Student: The target is an IgE-binding protein from Mycosphaerellaceae: MKPFTIAALTTLASTAAAQRSFYLMALRSASPIHFGAINANASGLWIGKESADYCPDIDGLRNSCPNSTSAIFGISQDGVQSNTTGNLYLDVIVPGGQQIYIEPSCGKVLYTTHHSVSKPQGSILGGWSLDTTRGGDLSFLAYNNGTFFCPVDNTTDPVTRQPRGPWQMYASLPNVTLPSKSCLGANLLASNTSGPGAFEYS

The starting design is a 75-residue minibinder: MKKKSKAQESLLDHAAKALDEADEDEEVKEKKKYVKKLKDSDDALSEDEVAELIKIYYKYAKGGKENFDDDEFFA

In silico complex, binder last:
């Protein structure tokens, strides 16, 4: 009955200098998004797309960029601590990083790029938490009132009888309606890895 | 098209690490063979395989949850 141990918290505190890097998968049984990897493409986060990246054509970088078919994420220290939330970001090389933010009119989850290092007015940064109390290598990422995946292509897959997708990530915001009745909520499994995932996700 | 994602490979690696750190008995030996079979294949993991790897991780990892409940983790 007592799965939580001080040893796990002590171990994390002892290595507090290390940042967490992780992949994300959606967990929603009996759905087209179950076990779908969450990837970065066109400033959005998706299930059903591979990540897209930019590798600059400069001496010393041209052949050194990570292979970016998958998105790798990080979270600020406040997001790992008890009773606080923090900022989610993409684990990248580009100076200034890539901050994940939420567009407030519909909850769409986006990230900054070198084309637009400024976020739109009213963008939301915090609200993310990583629950590491059940194990250090597999953790659960959450946003305040939940995360949802909404299909862009609403045509029906003949095998699953559900929207084809791809599925774009949204965060639930108070008094904000999701873009579709077909959106599916999910828990998010974070699986630790080594970053960075790309020079820059595009 | 039906290749493992990097996230699935990472899950496999964590389950394998948890088994390597566990006290060896016959069940652990059997689980190690299961995980190795999945790692040696290029095929994407099925729903049952992913669920089993999550169960393996939490059973054997330090500080892991002793009882895994599918309903608690899968929406």
């Amino acid at each position: 009955m007592k799965p939580f141990t001080i040893a796990a918290l002590t171990t994390l505190a002892s290595t507090a200098a290390a940042q967490r890097s992780f992949y994300l998968m959606a967990l929603r049984s009996a759905s087209p998004i179950h076990f779908g990897a969450i990837n970065a493409n066109a400033s959005g986060l998706w299930i059903g797309k591979e990540s897209a990246d930019y590798c600059p054509d400069i001496d010393g970088l041209r052949n050194s960029c990570p292979n970016s078919t998958s998105a790798i994420f990080g979270i600020s220290q406040d997001g790992v601590q008890s009773n606080t939330t923090g900022n989610l970001y993409l684990d990248v090389i580009v100076p200034g990083g890539q901050q994940i933010y939420i567009e407030p009119s519909c909850g769409k989850v986006l990230y900054t790029t070198h084309h637009s290092v400024s976020k739109p007015q009213g963008s939301i940064l915090g609200g993310w938490s990583l629950d590491t109390t059940r194990g250090g290598d597999l953790s659960f990422l959450a946003y305040n009132n939940g995360t949802f995946f909404c299909p862009v292509d609403n045509t029906t897959d003949p095998v699953t009888r559900q929207p084809r997708g791809p599925w774009q990530m949204y965060a639930s915001l108070p008094n904000v309606t999701l873009p579709s009745k077909s959106c599916l909520g999910a828990n998010l499994l974070a699986s630790n890895t080594s970053g960075p995932g790309a020079f820059e996700y595009s | 098209m039906k290749k493992k994602s990097k996230a699935q490979e990472s899950l496999l690696d964590h389950a394998a690490k948890a088994l390597d750190e566990a006290d060896e008995d016959e069940e652990v030996k059997e689980k190690k063979k299961y995980v190795k079979k999945l790692k040696d294949s290029d095929d994407a993991l099925s729903e049952d395989e992913v669920a089993e790897l999550i169960k393996i991780y939490y059973k054997y990892a330090k500080g892991g949850k002793e009882n895994f409940d599918d309903d608690e983790f899968f929406a």

Where do they meet?

Tutor: Binder helix 1 lies against target strand residues Tyr23, Met25, Ser191 and Asn192. Helix 3 spans the target's Phe35, Leu138 and Arg134–Asp137 loop, while helix 4 reaches its Arg134, Phe140 and His34. All structures and outcomes here are computed predictions, not measurements. Each mutant is built on and compared with the best design so far, the reference.

Student: What does Y58I+K65V do?

Tutor: Tyr58 in helix 3 rests against target Arg134 and Leu138, hydrogen-bonding to the latter's backbone; loop residue Lys65 sits near that arginine. The mutant ranks lower. Neither new residue holds a contact, so losing the tyrosine probably outweighs any relief from charge repulsion.

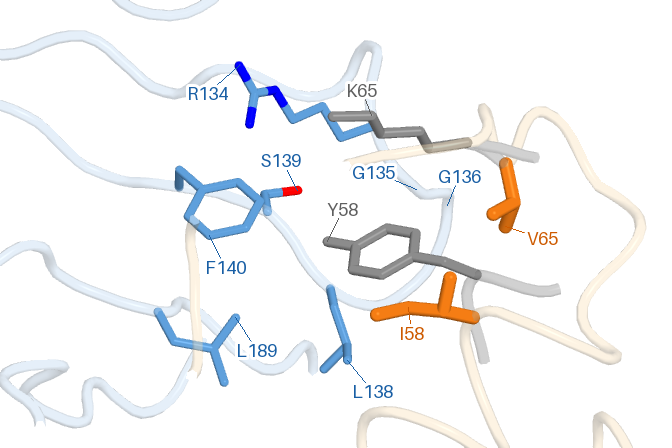
Y58I+K65V near target Arg134 and Leu138, with old side chains gray, new ones orange and target residues blue. Dashes in these pictures mark polar contacts in a single prediction; some don't hold up in repeat predictions, and the text doesn't count them.

Student: And Y57F+G63N?

Tutor: Tyr57 in helix 3 lies along target Gly135, Asp137 and Leu138, bonding to the backbone of Gly136 and Asp137; loop residue Gly63 has no steady partner. The pair is predicted to be tolerated, and the reference stays. Phe57 still touches target Asp137 and Leu138, suggesting the hydroxyl is dispensable.

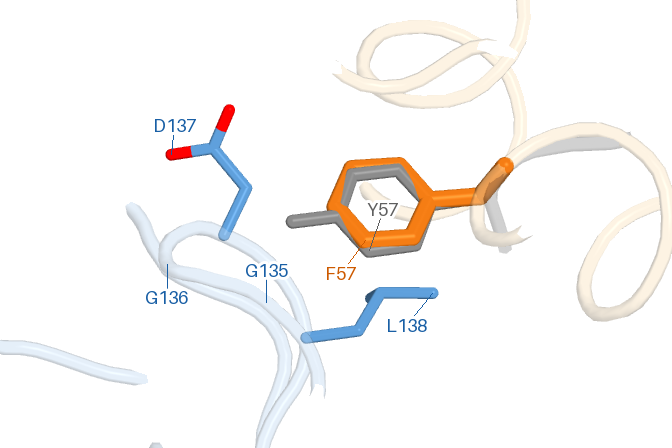
Y57F beside target Gly136, Asp137 and Leu138.

Student: What about Y57R+F74W?

Tutor: This replaces the same tyrosine and helix 4's Phe74, which touches target Leu27 and His34. It ranks lower, with no reliable placement of the binder. Arginine may substitute poorly for the ring, but either substitution could be responsible.

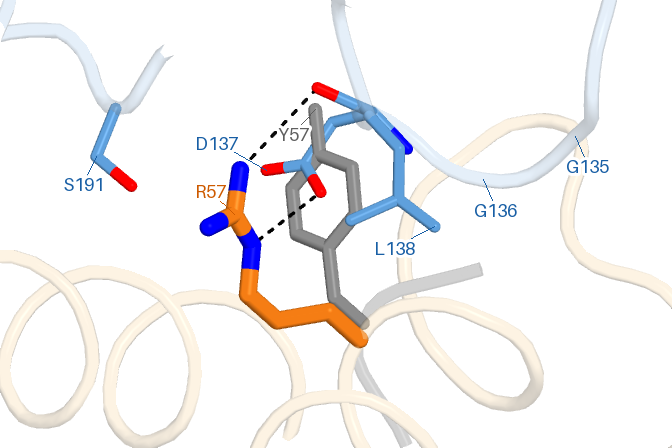
Y57R near target Gly135, Asp137 and Leu138.

Student: How does H14F+G64E fare?

Tutor: His14 in helix 1 touches target Asp137 and bonds to the backbone of target Asn192; loop residue Gly64 grazes target Arg134. Binding is predicted to be far weaker, and the pose is uncertain. Phenylalanine cannot supply that hydrogen bond, though losing a flexible glycine may also matter.

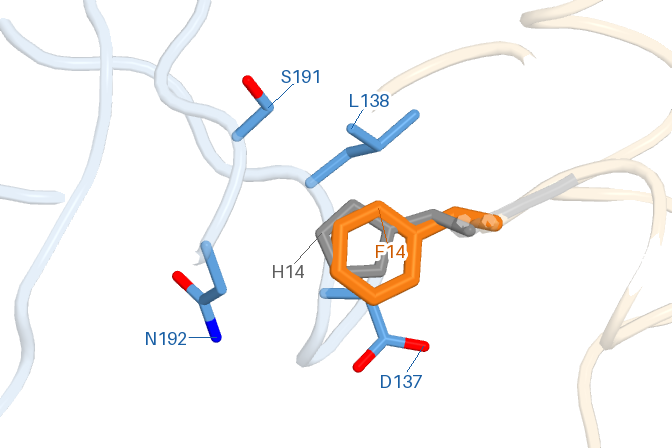
H14F near target Asp137 and Asn192.

Student: And E66A+F74L?

Tutor: Loop residue Glu66 has no steady contact, while Phe74 meets target Leu27 and His34. The ranking hardly moves, so the reference stands. Leu74 only brushes target Ser29 and Asn187, suggesting the ring here contributes little.

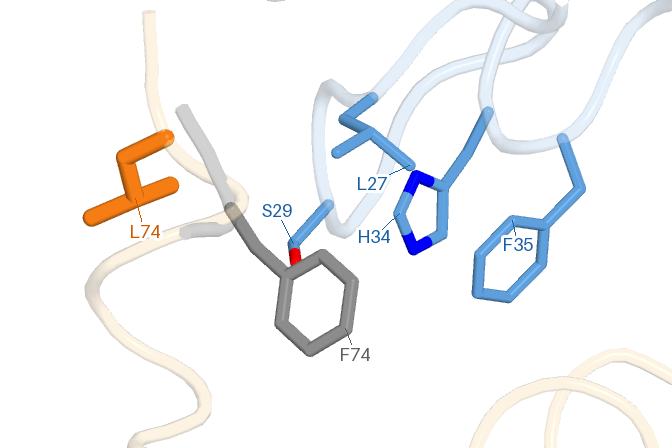
F74L near target Leu27, Ser29 and His34.

Student: What happens with H14N+E72D?

Tutor: His14 bonds to target Asn192, and Glu72 in helix 4 forms a salt bridge with target Arg134. This mutant ranks higher and becomes the reference. Asn14 keeps the backbone bond and adds a bond to target Ser191; Asp72 keeps the bridge, and its backbone bonds to target Asn187. Either addition could help. Binder Phe73 also moves from target Phe140 to His34 and Phe35.

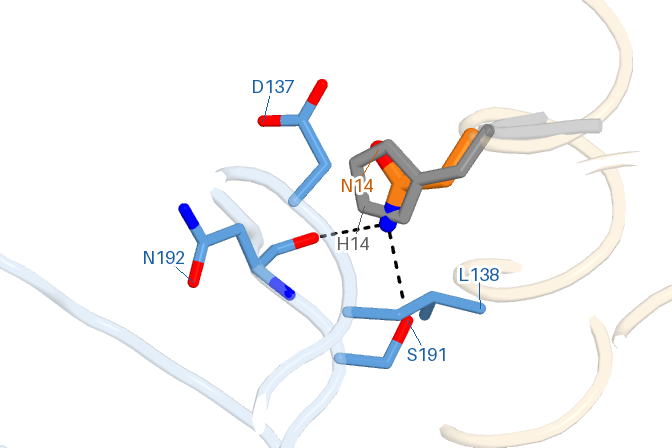
H14N beside target Asp137, Ser191 and Asn192.

Student: What about L11P+K65R?

Tutor: Leu11 in helix 1 touches target Leu138, and Lys65 now has no steady partner. The pair is predicted to be very damaging. No dependable pose emerges, but proline plausibly disrupts the helix.

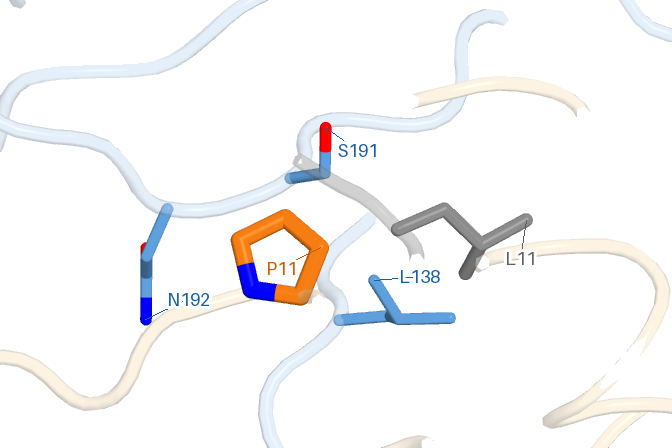
L11P near target Leu138 and Ser191.

Student: And K6V+F73Q?

Tutor: Lys6 in helix 1 lies against target Tyr23 and Ser70. Phe73 nestles against target Leu27, His34 and Phe35, pairing its backbone with Arg28 and Ser29. The mutant ranks far lower and cannot be placed reliably. Lost packing at either position might explain it.

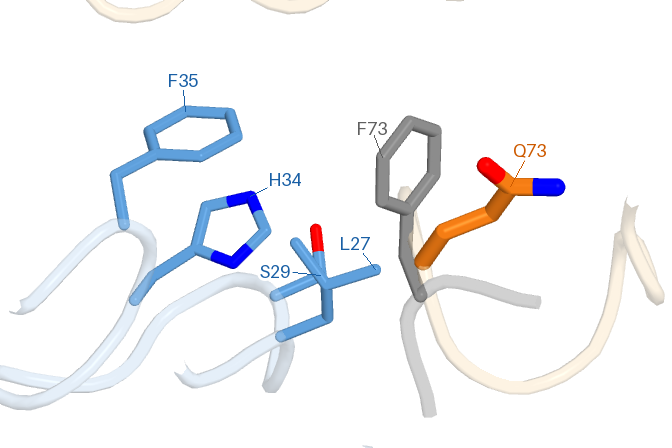
F73Q near target Leu27, His34 and Phe35.

Student: How about Y57F+F73W?

Tutor: Tyr57 bonds to the target's Gly136–Asp137 backbone, and Phe73 occupies the patch just described. The mutant ranks about level and is not kept. Both new rings retain their packing partners despite lost hydrogen bonds, so aromatic contact seems sufficient here.

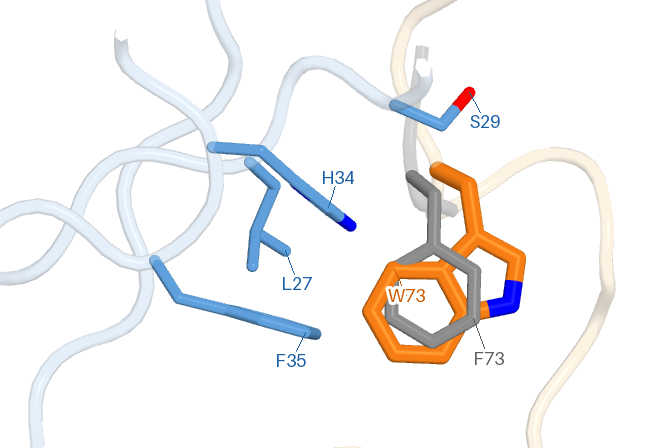
F73W beside target Leu27, His34 and Phe35.

Student: What does N14L+E47W do?

Tutor: Asn14 bonds to target Ser191 and Asn192, and Glu47 in helix 3 touches target Phe35. The mutant is predicted to bind far more weakly, with no trustworthy pose. As with Phe14, a nonpolar side chain may forfeit useful bonds, although bulky Trp47 could contribute.

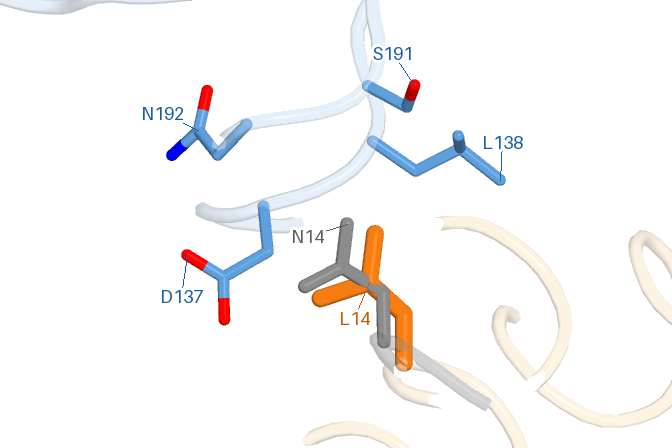
N14L near target Ser191 and Asn192.

Student: And L11A+F73M?

Tutor: Leu11 meets target Leu138; Phe73 covers target Leu27, His34 and Phe35. This ranks far lower. Ala11 makes no steady contact, and Met73 keeps its backbone bonds but loses target Leu27. Reduced hydrophobic packing at either site is a likely cause.

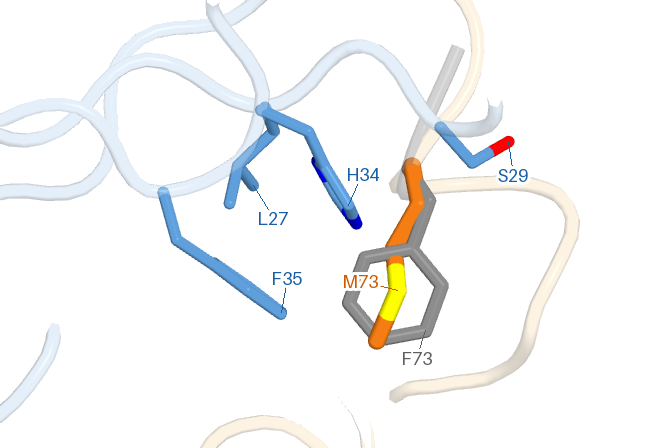
F73M near target Leu27, His34 and Phe35.

Student: What about L11Y+G63N?

Tutor: Leu11 touches target Leu138, and Gly63 skims target Thr133. The pair is predicted to be damaging. Tyr11 reaches target Met25, Leu138, Leu189 and Ser191, but binder Ser10 and Asn14 lose their bonds to target Asn192. The large ring may nudge helix 1 out of position.

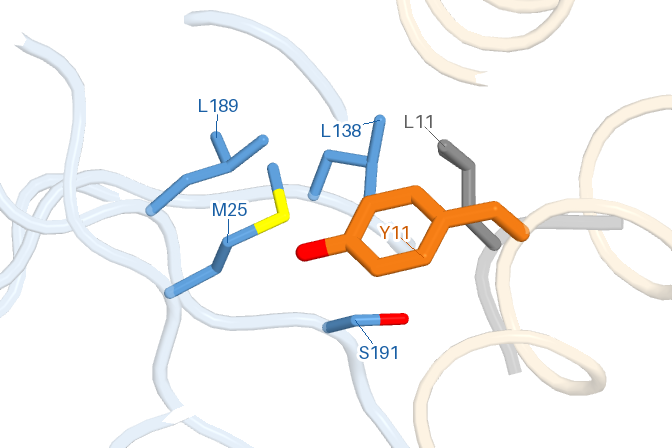
L11Y among target Met25, Leu138 and Leu189.

Student: How does K17E+Y58F fare?

Tutor: Lys17 in helix 1 forms a salt bridge with target Asp137, and Tyr58 bonds to target Leu138. The mutant ranks far lower. Glu17 now faces a like charge, Phe58 packs without the hydrogen bond, and binder Asn14 loses its bond to target Asn192. Repulsion and lost bonds could both contribute.

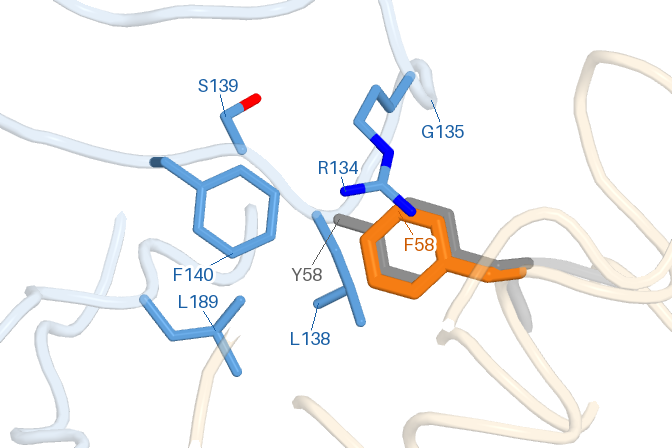
Y58F beside target Arg134, Leu138 and Phe140.

Student: And F68Y+F73Y?

Tutor: Loop residue Phe68 touches target Phe140, while Phe73 sits by target Leu27, His34 and Phe35. Predicted binding is weaker. Tyr68 loses contact, and Tyr73 shifts to target Arg134, Phe140 and Asn187. The hydroxyls may suit the old spots poorly, but the contacts don't settle the cause.

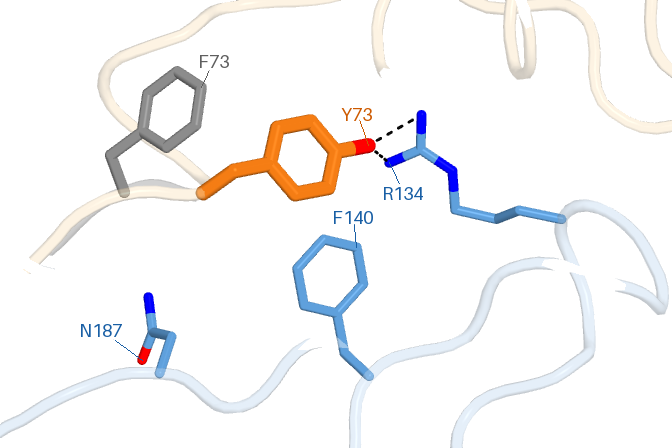
F73Y near target Arg134, Phe140 and Asn187, with the old binder overlaid on the new pose.

Student: What happens with L11V+D72E?

Tutor: Leu11 rests on target Leu138, and Asp72 pairs with target Arg134 and Asn187. The combination is predicted to be advantageous and becomes the reference. Val11 and binder Gln8 now touch target Met25, Glu72 keeps only the salt bridge, and binder Phe73 returns to target Phe140 in place of binder Phe68. Valine may offer packing without crowding, though its effect is not isolated.

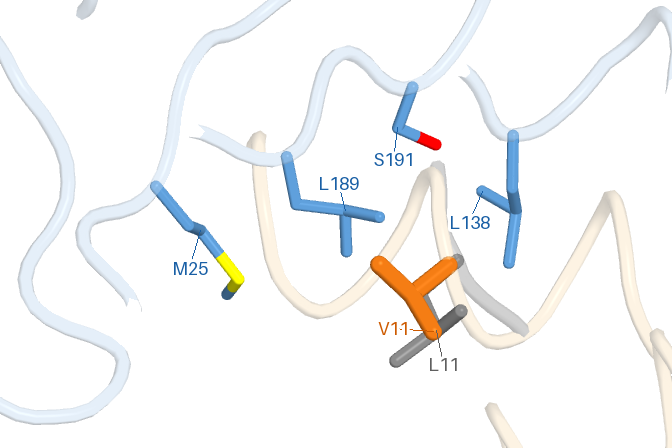
L11V near target Met25 and Leu138.

Student: And Q8H+L38N?

Tutor: Gln8 in helix 1 touches target Met25; Leu38 in helix 2 has no steady target contact. This mutant is predicted to bind more tightly and is carried forward. His8 keeps that contact and bonds to the backbone of target Phe35. This plausibly explains the gain, even though binder Ser10 loses its bonds to the target backbone, but Asn38 could act indirectly.

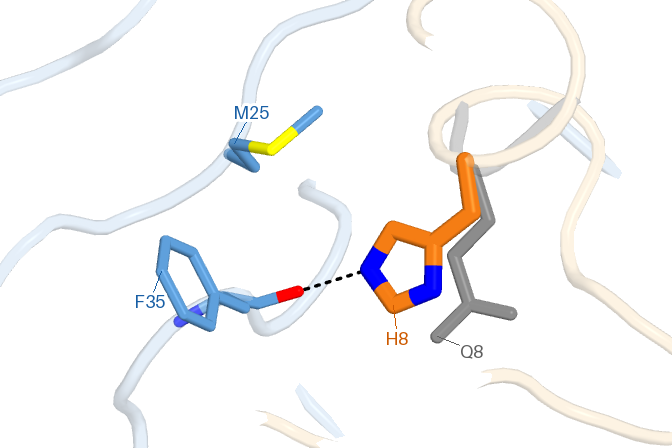
Q8H beside target Met25 and Phe35.

Student: What about I54F+E72L?

Tutor: Ile54 in helix 3 sits among target Phe35, Leu138 and Leu189, and Glu72 pairs with target Arg134. The mutant ranks far lower. Phe54 keeps the same neighbors, Leu72 trades the salt bridge for contact with target Phe140, and binder Asn14 loses its bond to target Asn192. Lost charge pairing or crowding by the ring could be responsible.

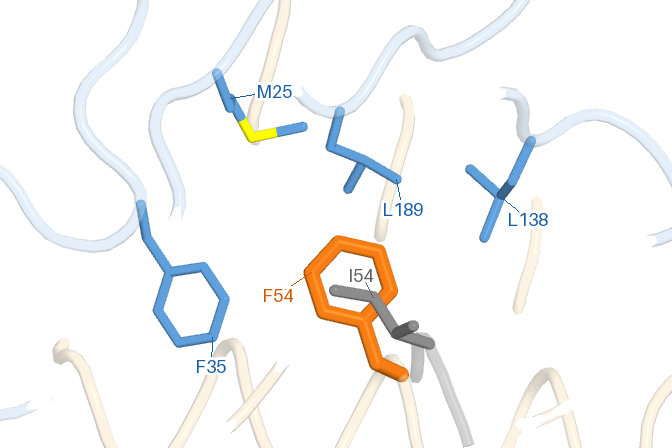
I54F among target Phe35, Leu138 and Leu189.

Student: Which design comes out best overall?

Tutor: Q8H+L11V+H14N+L38N, which ranks far higher than the start and has a confidently predicted interface: MKKKSKAHESVLDNAAKALDEADEDEEVKEKKKYVKKNKDSDDALSEDEVAELIKIYYKYAKGGKENFDDDEFFA

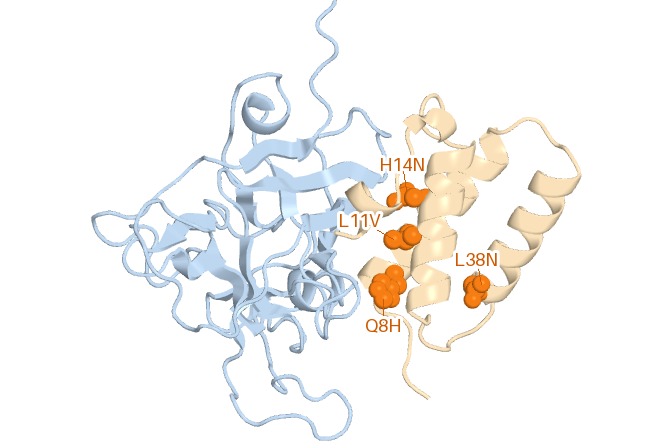
The final complex, with the target pale blue, the binder pale orange and side chains differing from the start as orange spheres.

Student: So what does this target want from a binder?

Tutor: Substitutions came in pairs, so individual preferences are inferences. On helix 1, the predictions favor histidine at 8 and a medium-sized hydrophobic residue such as valine at 11, both against target Met25. They favor asparagine at 14, bonding to target Ser191 and Asn192, and a positive charge at 17, facing target Asp137.

Further along, they favor isoleucine at 54 on the hydrophobic patch, an aromatic ring at 57, tyrosine at 58, an acid at 72 for target Arg134, and phenylalanine or tryptophan at 73. Position 74 accepts leucine. They argue against proline, alanine or tyrosine at 11, nonpolar residues at 14 or 72, and a negative charge at 17.